Designing a minibinder against an NlpC/P60 domain-containing protein

Target, an NlpC/P60 domain-containing protein from Comamonadaceae: MHSGKRELIVGAGWLALAGLAGCAAPLATRTDAAIPWPSSISDQQAGEAAFLALGLVGTPYRYGGNTPETGFDCSGLIGYVYQQSAGISLPRTVAQISRWGQSIDAGAVRAGDLVIFGSNGVASHAAIHAGESRFVHAPSTGGTVRLNVISERYWKTRLLDYRRA

Starting binder, 64 residues: QQAEDLALMMIARRILIKLIIKFMDDDDDDDDDDDDDDDEKEHLRAAIKRLIKEFRSFLKSLQQ

Modelled complex:
Amino acid sequence: MHSGKRELIVGAGWLALAGLAGCAAPLATRTDAAIPWPSSISDQQAGEAAFLALGLVGTPYRYGGNTPETGFDCSGLIGYVYQQSAGISLPRTVAQISRWGQSIDAGAVRAGDLVIFGSNGVASHAAIHAGESRFVHAPSTGGTVRLNVISERYWKTRLLDYRRA
Amino acid sequence: QQAEDLALMMIARRILIKLIIKFMDDDDDDDDDDDDDDDEKEHLRAAIKRLIKEFRSFLKSLQQ
């Protein structure tokens, strides 16, 4: 008898708090369905980034490179593409890029978003999402800018996050 | 009118992205049984680069 009354009073209080949280459901609806994630670039600019990145496939990898003439490293490719497609400057390192902008759920990723790879939760590589679960990146010394598939075992096991600038 | 042309070109770009990805996927997978494919793949990549450059230039001209 005594315990049941106190639990009912606490339960009613929690329902009122849950009701206030339910009144905040419009915020969740705005975040989830009606309002796209805030971005420093438009959908058109993101599509342009993906389109430009595809045109750079075959460009040699160059440590520290950030132009088509000299070659690219992974963050240099991303910086070049975003500068050319949207006129914005991204952070210089993969670690900084991995925290830049907003995290995007896999189901909401678009062409032009960033794909973050690494091991043990530590970001070590970044790429430009091209759509169709593909990405363009400058992989390593001796390689060239290329298109890979996120679902390949090597890349799938290293996938950490998607970022939207 | 110009806004309609720009929107149509952006839809066309999305379609082109999908087609380019499809061609590049095929290029990567079937390379192990024909040496002449290296020249064909280089020509395809060069054609794709030219297409992207021309399309971007045209799209920019519509935005001006």
């Amino acid at each position: 008898m005594h315990s049941g009354k106190r639990e009912l009073i606490v339960g009613a209080g929690w329902l009122a708090l849950a009701g206030l949280a339910g009144c905040a459901a419009p915020l969740a609806t705005r975040t989830d369905a009606a309002i796209p994630w805030p971005s420093s670039i438009s959908d058109q600019q993101a599509g342009e980034a993906a389109f430009l990145a595809l045109g750079l496939v075959g460009t040699p990898y160059r440590y520290g490179g950030n132009t088509p003439e000299t070659g690219f490293d992974c963050s240099g490719l991303i910086g070049y593409v975003y500068q050319q497609s949207a006129g914005i400057s991204l952070p210089r390192t993969v670690a900084q890029i991995s925290r830049w902008g907003q995290s995007i759920d896999a189901g909401a990723v678009r062409a032009g978003d960033l794909v973050i790879f690494g091991s043990n939760g530590v970001a070590s590589h970044a790429a430009i999402h091209a759509g169709e679960s593909r990405f363009v990146h400058a992989p390593s010394t001796g390689g060239t800018v290329r298109l890979n598939v996120i679902s390949e075992r090597y890349w799938k096991t290293r996938l950490l996050d998607y970022r939207r600038a | 009118q110009q806004a309609e042309d720009l929107a149509l070109m952006m839809i066309a770009r999305r379609i082109l992205i999908k087609l380019i990805i499809k061609f590049m996927d095929d290029d990567d997978d079937d390379d192990d049984d024909d040496d002449d494919d290296d020249d064909e793949k280089e020509h395809l990549r060069a054609a794709i680069k030219r297409l992207i450059k021309e399309f971007r230039s045209f799209l920019k001209s519509l935005q001006q």

The site centres on a target helix bearing Q44, G47, E48, F51, L52, L54 and G55, and extends to loop residue V57 and strand residues A130, R134 and L147. The binder meets it with two helices. All structures and outcomes here are computed predictions, and none has been tested by experiment. Each variant is compared with the parent, the best design so far, and an edit is carried forward only when its variant becomes the parent.

1. How does I52→V affect recognition of the target? I52, on the binder's second helix, rests against target F51 and L54. Prediction: Recognition improves greatly, and this variant becomes the parent. The binder shifts, with V52 meeting target F51 and G55 and binder I20 now reaching F51. Binder K18 leaves target E132, and binder K49 loses its hydrogen bond to the target's V57 backbone. The smaller side chain may let the helices settle better around F51, outweighing those losses.

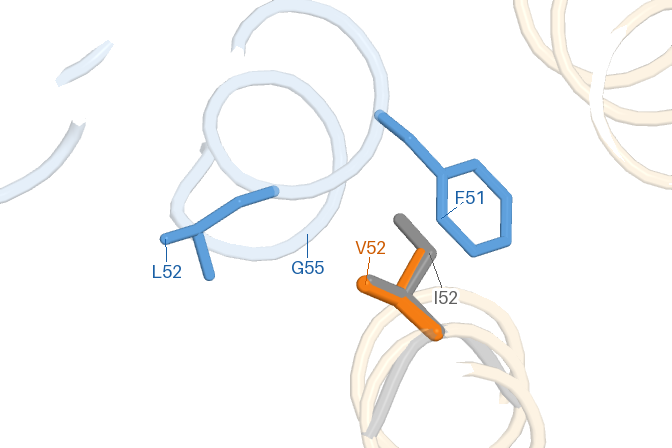
I52→V with target F51, L52 and G55, the old binder laid onto the new pose, showing the old side chain in gray, the new in orange and target residues in blue. These views use one predicted model apiece and draw its polar contacts as dashes; the text follows the consensus of the predictions, so the two can differ.

2. Does R50→Q cost anything in binding? R50, on the binder's second helix, has no lasting contact with the target. Prediction: No cost; binding is expected to hold, and the parent stays. Glutamine makes no lasting contact either, so this positive charge seems dispensable.

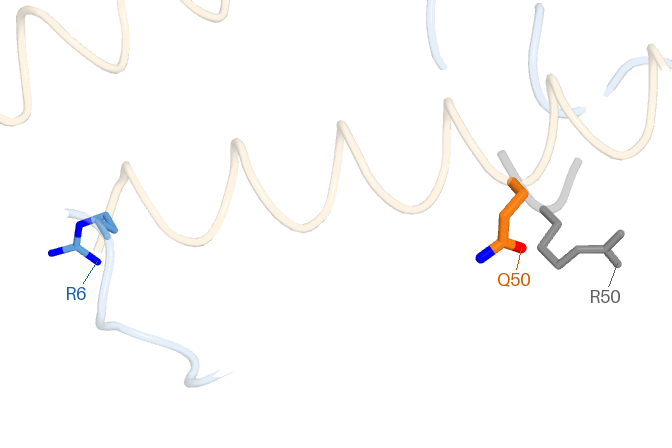
R50→Q with target R6.

3. Would I20→Y hurt how the binder sticks to the target? I20, on the binder's first helix, lies against target F51 and L54. Prediction: Yes, it is predicted to hurt badly, and the edit is dropped. The variant cannot be placed on the target with confidence, so its contacts are unknown. A tyrosine ring may be too bulky for the space isoleucine fills.

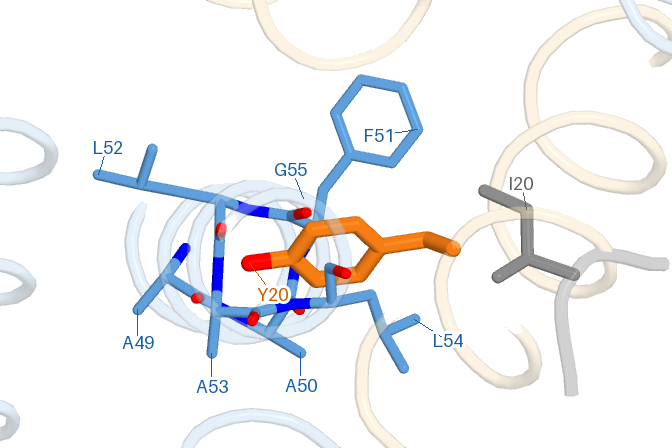
I20→Y laid onto the parent's pose, with target residues including F51, L54 and G55.

4. Is E40→I a gain or a loss for binding? E40, on the binder's second helix, does not steadily touch the target. Prediction: Seemingly neither, and the parent is kept. Isoleucine finds no partner on the target, which probably explains why the added hydrophobic surface earns nothing.

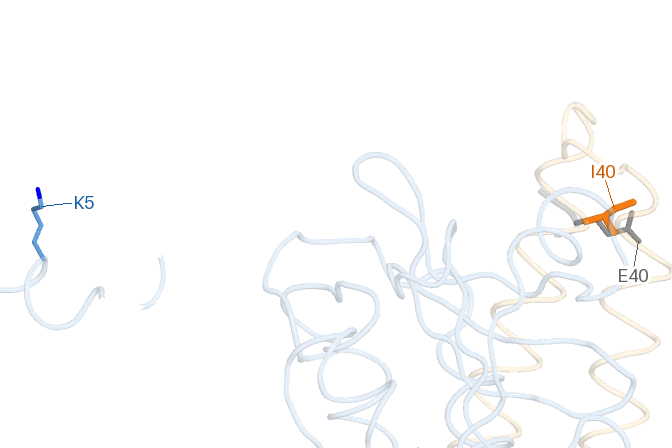
E40→I with target K5.

5. Will the target be bound less tightly after L51→T? Binder L51 sits on the second helix without a stable target contact. Prediction: Yes, modelled binding is weaker, and the edit is set aside. Threonine also lacks a stable contact, but the binder shifts. Direct contacts do not explain the loss; a polar, β-branched residue may support the helix or its packing less well than leucine.

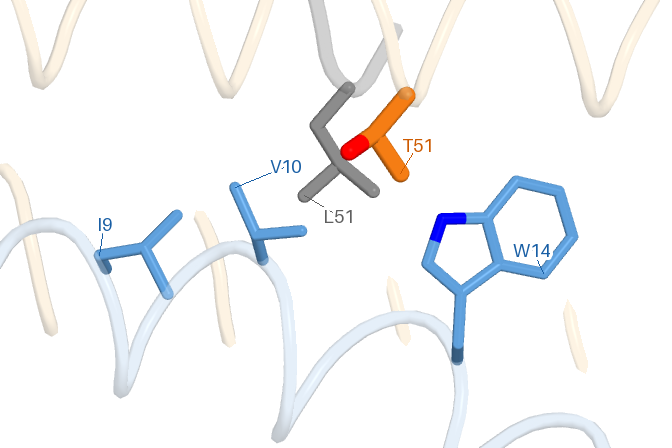
L51→T with target I9, V10 and W14.

6. Does the F55→V variant hold the target more tightly? F55, on the binder's second helix, leans on target F51. Prediction: Seemingly not; its computed grip loosens sharply, and the parent stays. Valine still touches F51, but it probably cannot replace the broad surface that one aromatic ring offers another.

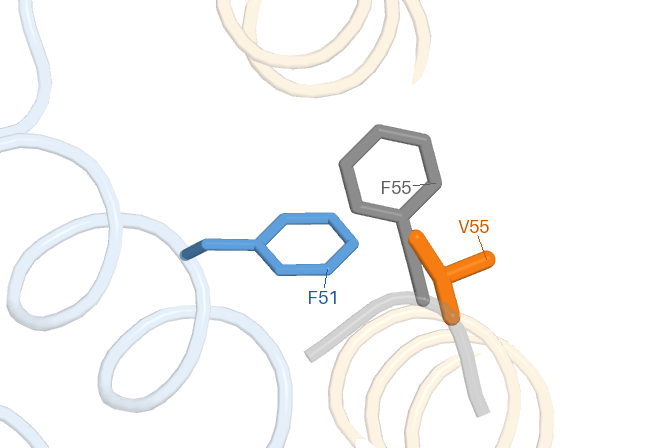
F55→V with target F51, the old binder laid onto the new pose.

7. What does M24→L do to recognition of the target? M24, on the binder's first helix, contacts target V57 and L147. Prediction: Recognition improves, and this variant becomes the parent, carrying I52→V + M24→L. Leucine touches the same two residues. With the partners unchanged, the gain may come from a less flexible side chain that fits this hydrophobic patch better.

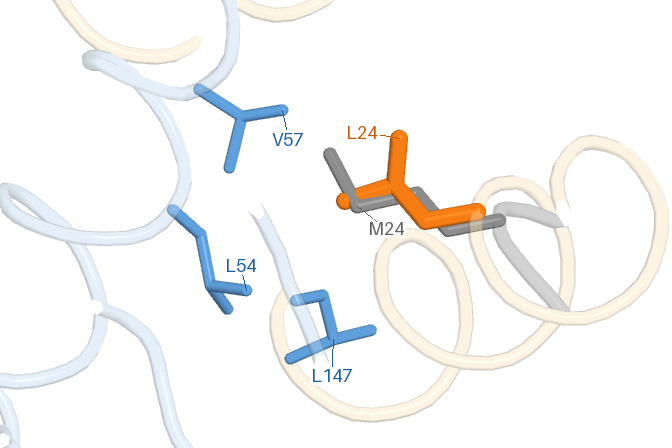
M24→L with target L54, V57 and L147.

8. Does R13→M cost any binding? R13, on the binder's first helix, lies across target G47, E48 and F51, forms a salt bridge with E48 and hydrogen-bonds to the Q44 backbone. Prediction: No cost; modelled binding holds, and the parent stays. Methionine keeps the packing against G47, E48 and F51 but makes neither polar link, and binder R56 also loses its contact and salt bridge with E48. This suggests that good packing can make up for those charge pairs.

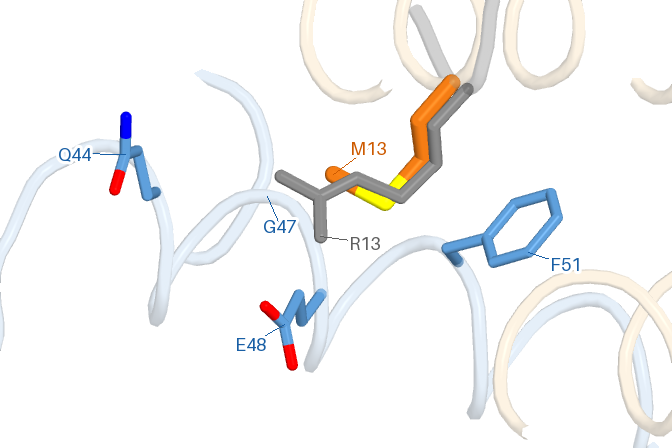
R13→M with target Q44, G47, E48 and F51.

9. Would R13→K hurt how the binder sticks? The parent's arginine still engages target Q44, G47, E48 and F51. Prediction: Yes, a large loss is expected, and the edit is dropped. Lysine keeps the backbone hydrogen bond, the salt bridge and the packing against E48 and F51, but no longer touches G47. Both arginine and methionine cover that glycine, so close fit there may matter more than positive charge.

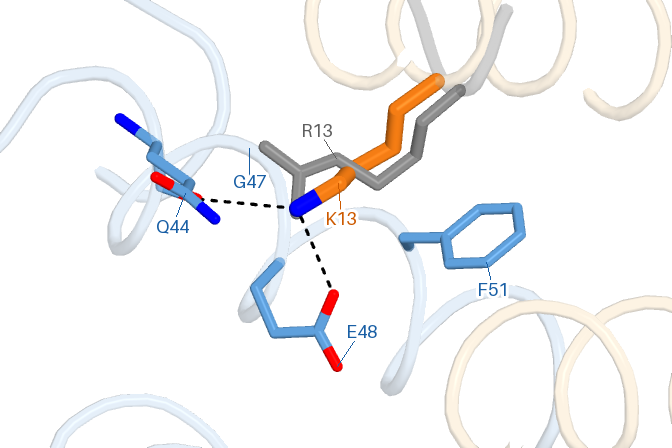
R13→K with target Q44, G47, E48 and F51.

10. Is the M10→Y variant a gain or a loss for binding? M10, on the binder's first helix, touches target Q44 at one end of the site. Prediction: Seemingly a gain, and the parent now carries I52→V + M24→L + M10→Y. Tyrosine also contacts only Q44. Its flat ring may give the glutamine a better surface to rest on, though the contacts alone do not show why it helps.

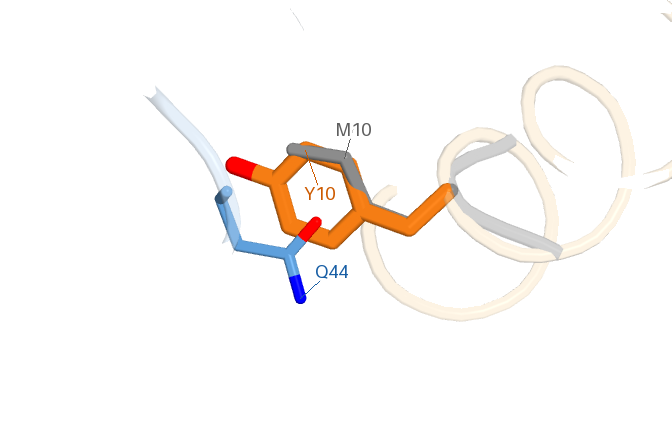
M10→Y with target Q44, the old binder laid onto the new pose.

11. Will the target be held less tightly after R45→F? R45, on the binder's second helix, rests on target V57. Prediction: No, about equally tightly in the model, and the parent is kept. Phenylalanine touches both V57 and G58 of the target, but extra contact with this loop apparently adds little.

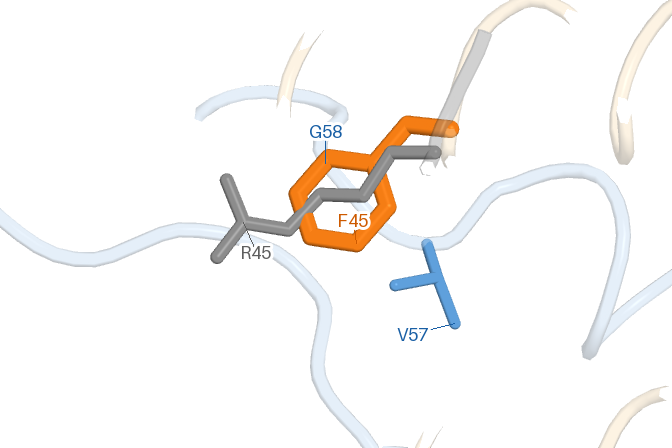
R45→F with target V57 and G58.

12. Does the F58→I variant grip the target more tightly? Binder F58, on the second helix, makes no persistent target contact. Prediction: Seemingly not; its computed grip stays similar, and the parent stands. Isoleucine likewise stays out of the interface, suggesting that binding does not need a ring here.

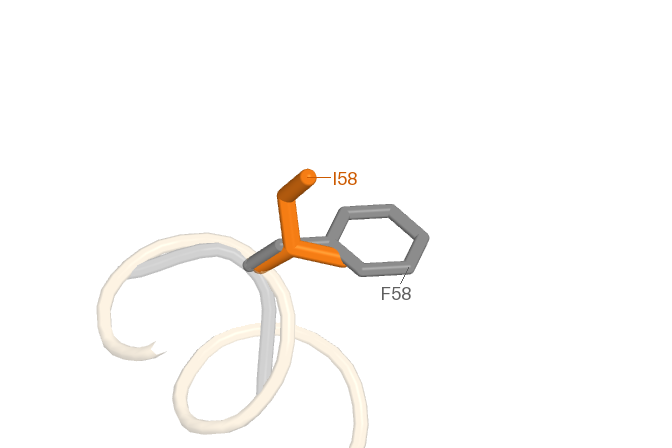
F58→I, the old binder laid onto the new pose, with no target residue close enough to draw.

13. How does K49→T affect recognition? In the parent, K49 on the binder's second helix only grazes target G55 and T59. Prediction: Recognition looks essentially the same, and the edit is not carried forward. Threonine forms a hydrogen bond to the G55 backbone. That bond may merely repay the cost of taking both groups out of water.

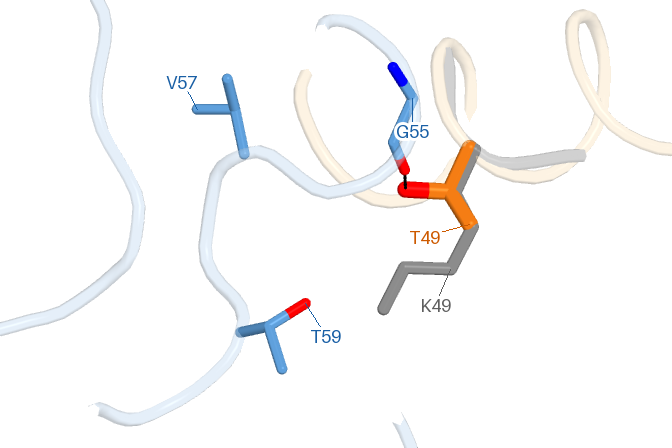
K49→T with target G55, V57 and T59.

14. Does A47→S cost anything in binding? Binder A47, on the second helix, has no regular partner on the target. Prediction: No, binding is expected to hold, and the parent stays. Serine gains no partner, so a small polar side chain appears to be tolerated here.

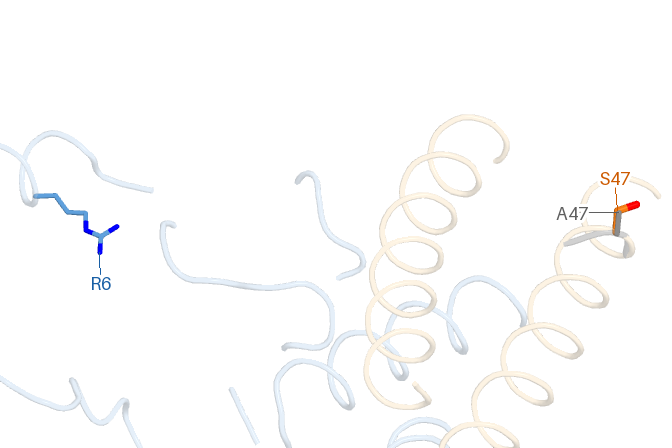
A47→S with target R6.

15. Would R13→K hurt binding now that the parent carries Y10? Binder R13 lies against target G47, E48 and F51, pairs with the E48 charge, and hydrogen-bonds to both the backbone and side chain of Q44. Prediction: Yes, it is predicted to hurt severely, and arginine stays. This time no reliable bound arrangement emerges, so there are no new contacts to read. The tyrosine evidently does not offset what may be lysine's poorer fit.

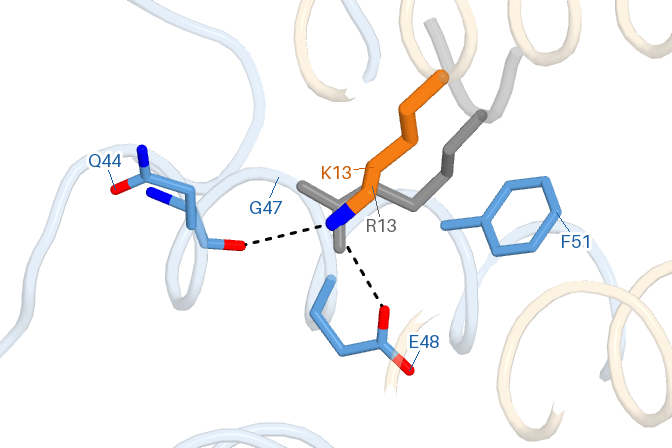
R13→K with target Q44, G47, E48 and F51.

16. Is F58→A a gain or a loss for binding? The parent's F58, on the second helix, still sits clear of the target. Prediction: Seemingly a wash, and the parent is unchanged. Alanine makes no lasting contact either. Together with the isoleucine variant, this suggests that side-chain size here has little bearing on the interface.

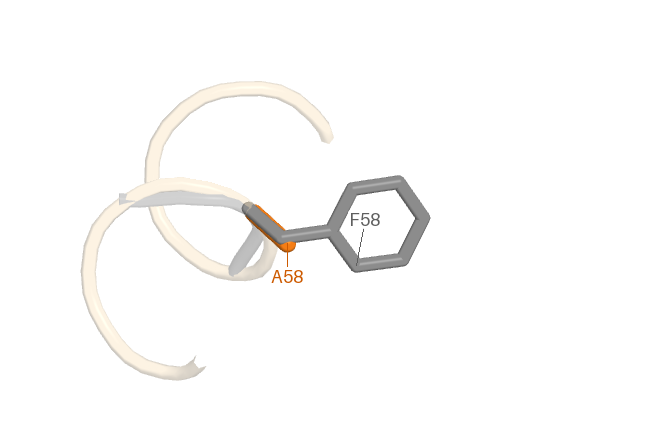
F58→A, the old binder laid onto the new pose, with no target residue close enough to draw.

The best design carries M10→Y + M24→L + I52→V. It is predicted to be far better than the starting binder, and its interface is modelled with confidence.

Final binder: QQAEDLALMYIARRILIKLIIKFLDDDDDDDDDDDDDDDEKEHLRAAIKRLVKEFRSFLKSLQQ

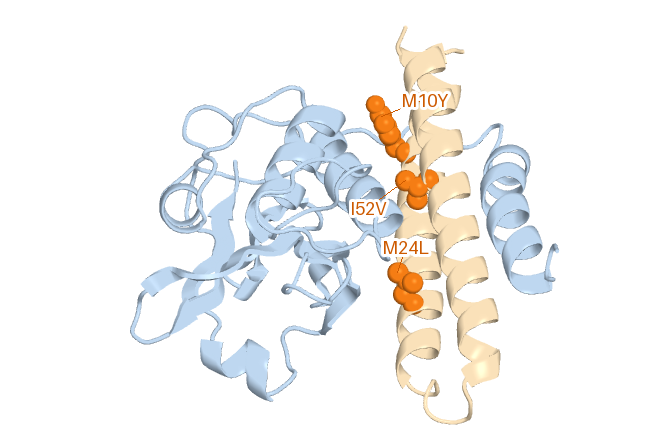
The final complex, with the target in pale blue, the binder in pale orange and the side chains changed by M10→Y + M24→L + I52→V as orange spheres.

What does this target want from a binder? The predictions favor a closely fitted hydrophobic surface around target F51 and L54, supplied by binder L16, I17, I20, I21, V52 and F55. Size matters position by position: valine is preferred to isoleucine at binder position 52, isoleucine to tyrosine at 20, and phenylalanine to valine at 55. Toward the ends of the site, they favor leucine at binder position 24, against target V57 and L147, and tyrosine at 10, against target Q44.

Binder position 13 appears to need a long side chain that covers target G47 as well as E48 and F51, as arginine and methionine do. Salt bridges join binder R13 and R56 to target E48, though one variant fares about as well without them. Another joins binder D25 to target R134, and its importance is untested.

The predictions argue against lysine at binder position 13, tyrosine at 20, valine at 55 and threonine at 51, even though that last position has no stable target contact. They show little benefit from the added contacts at binder positions 45 and 49, or from the edits tried at 40, 47, 50 and 58.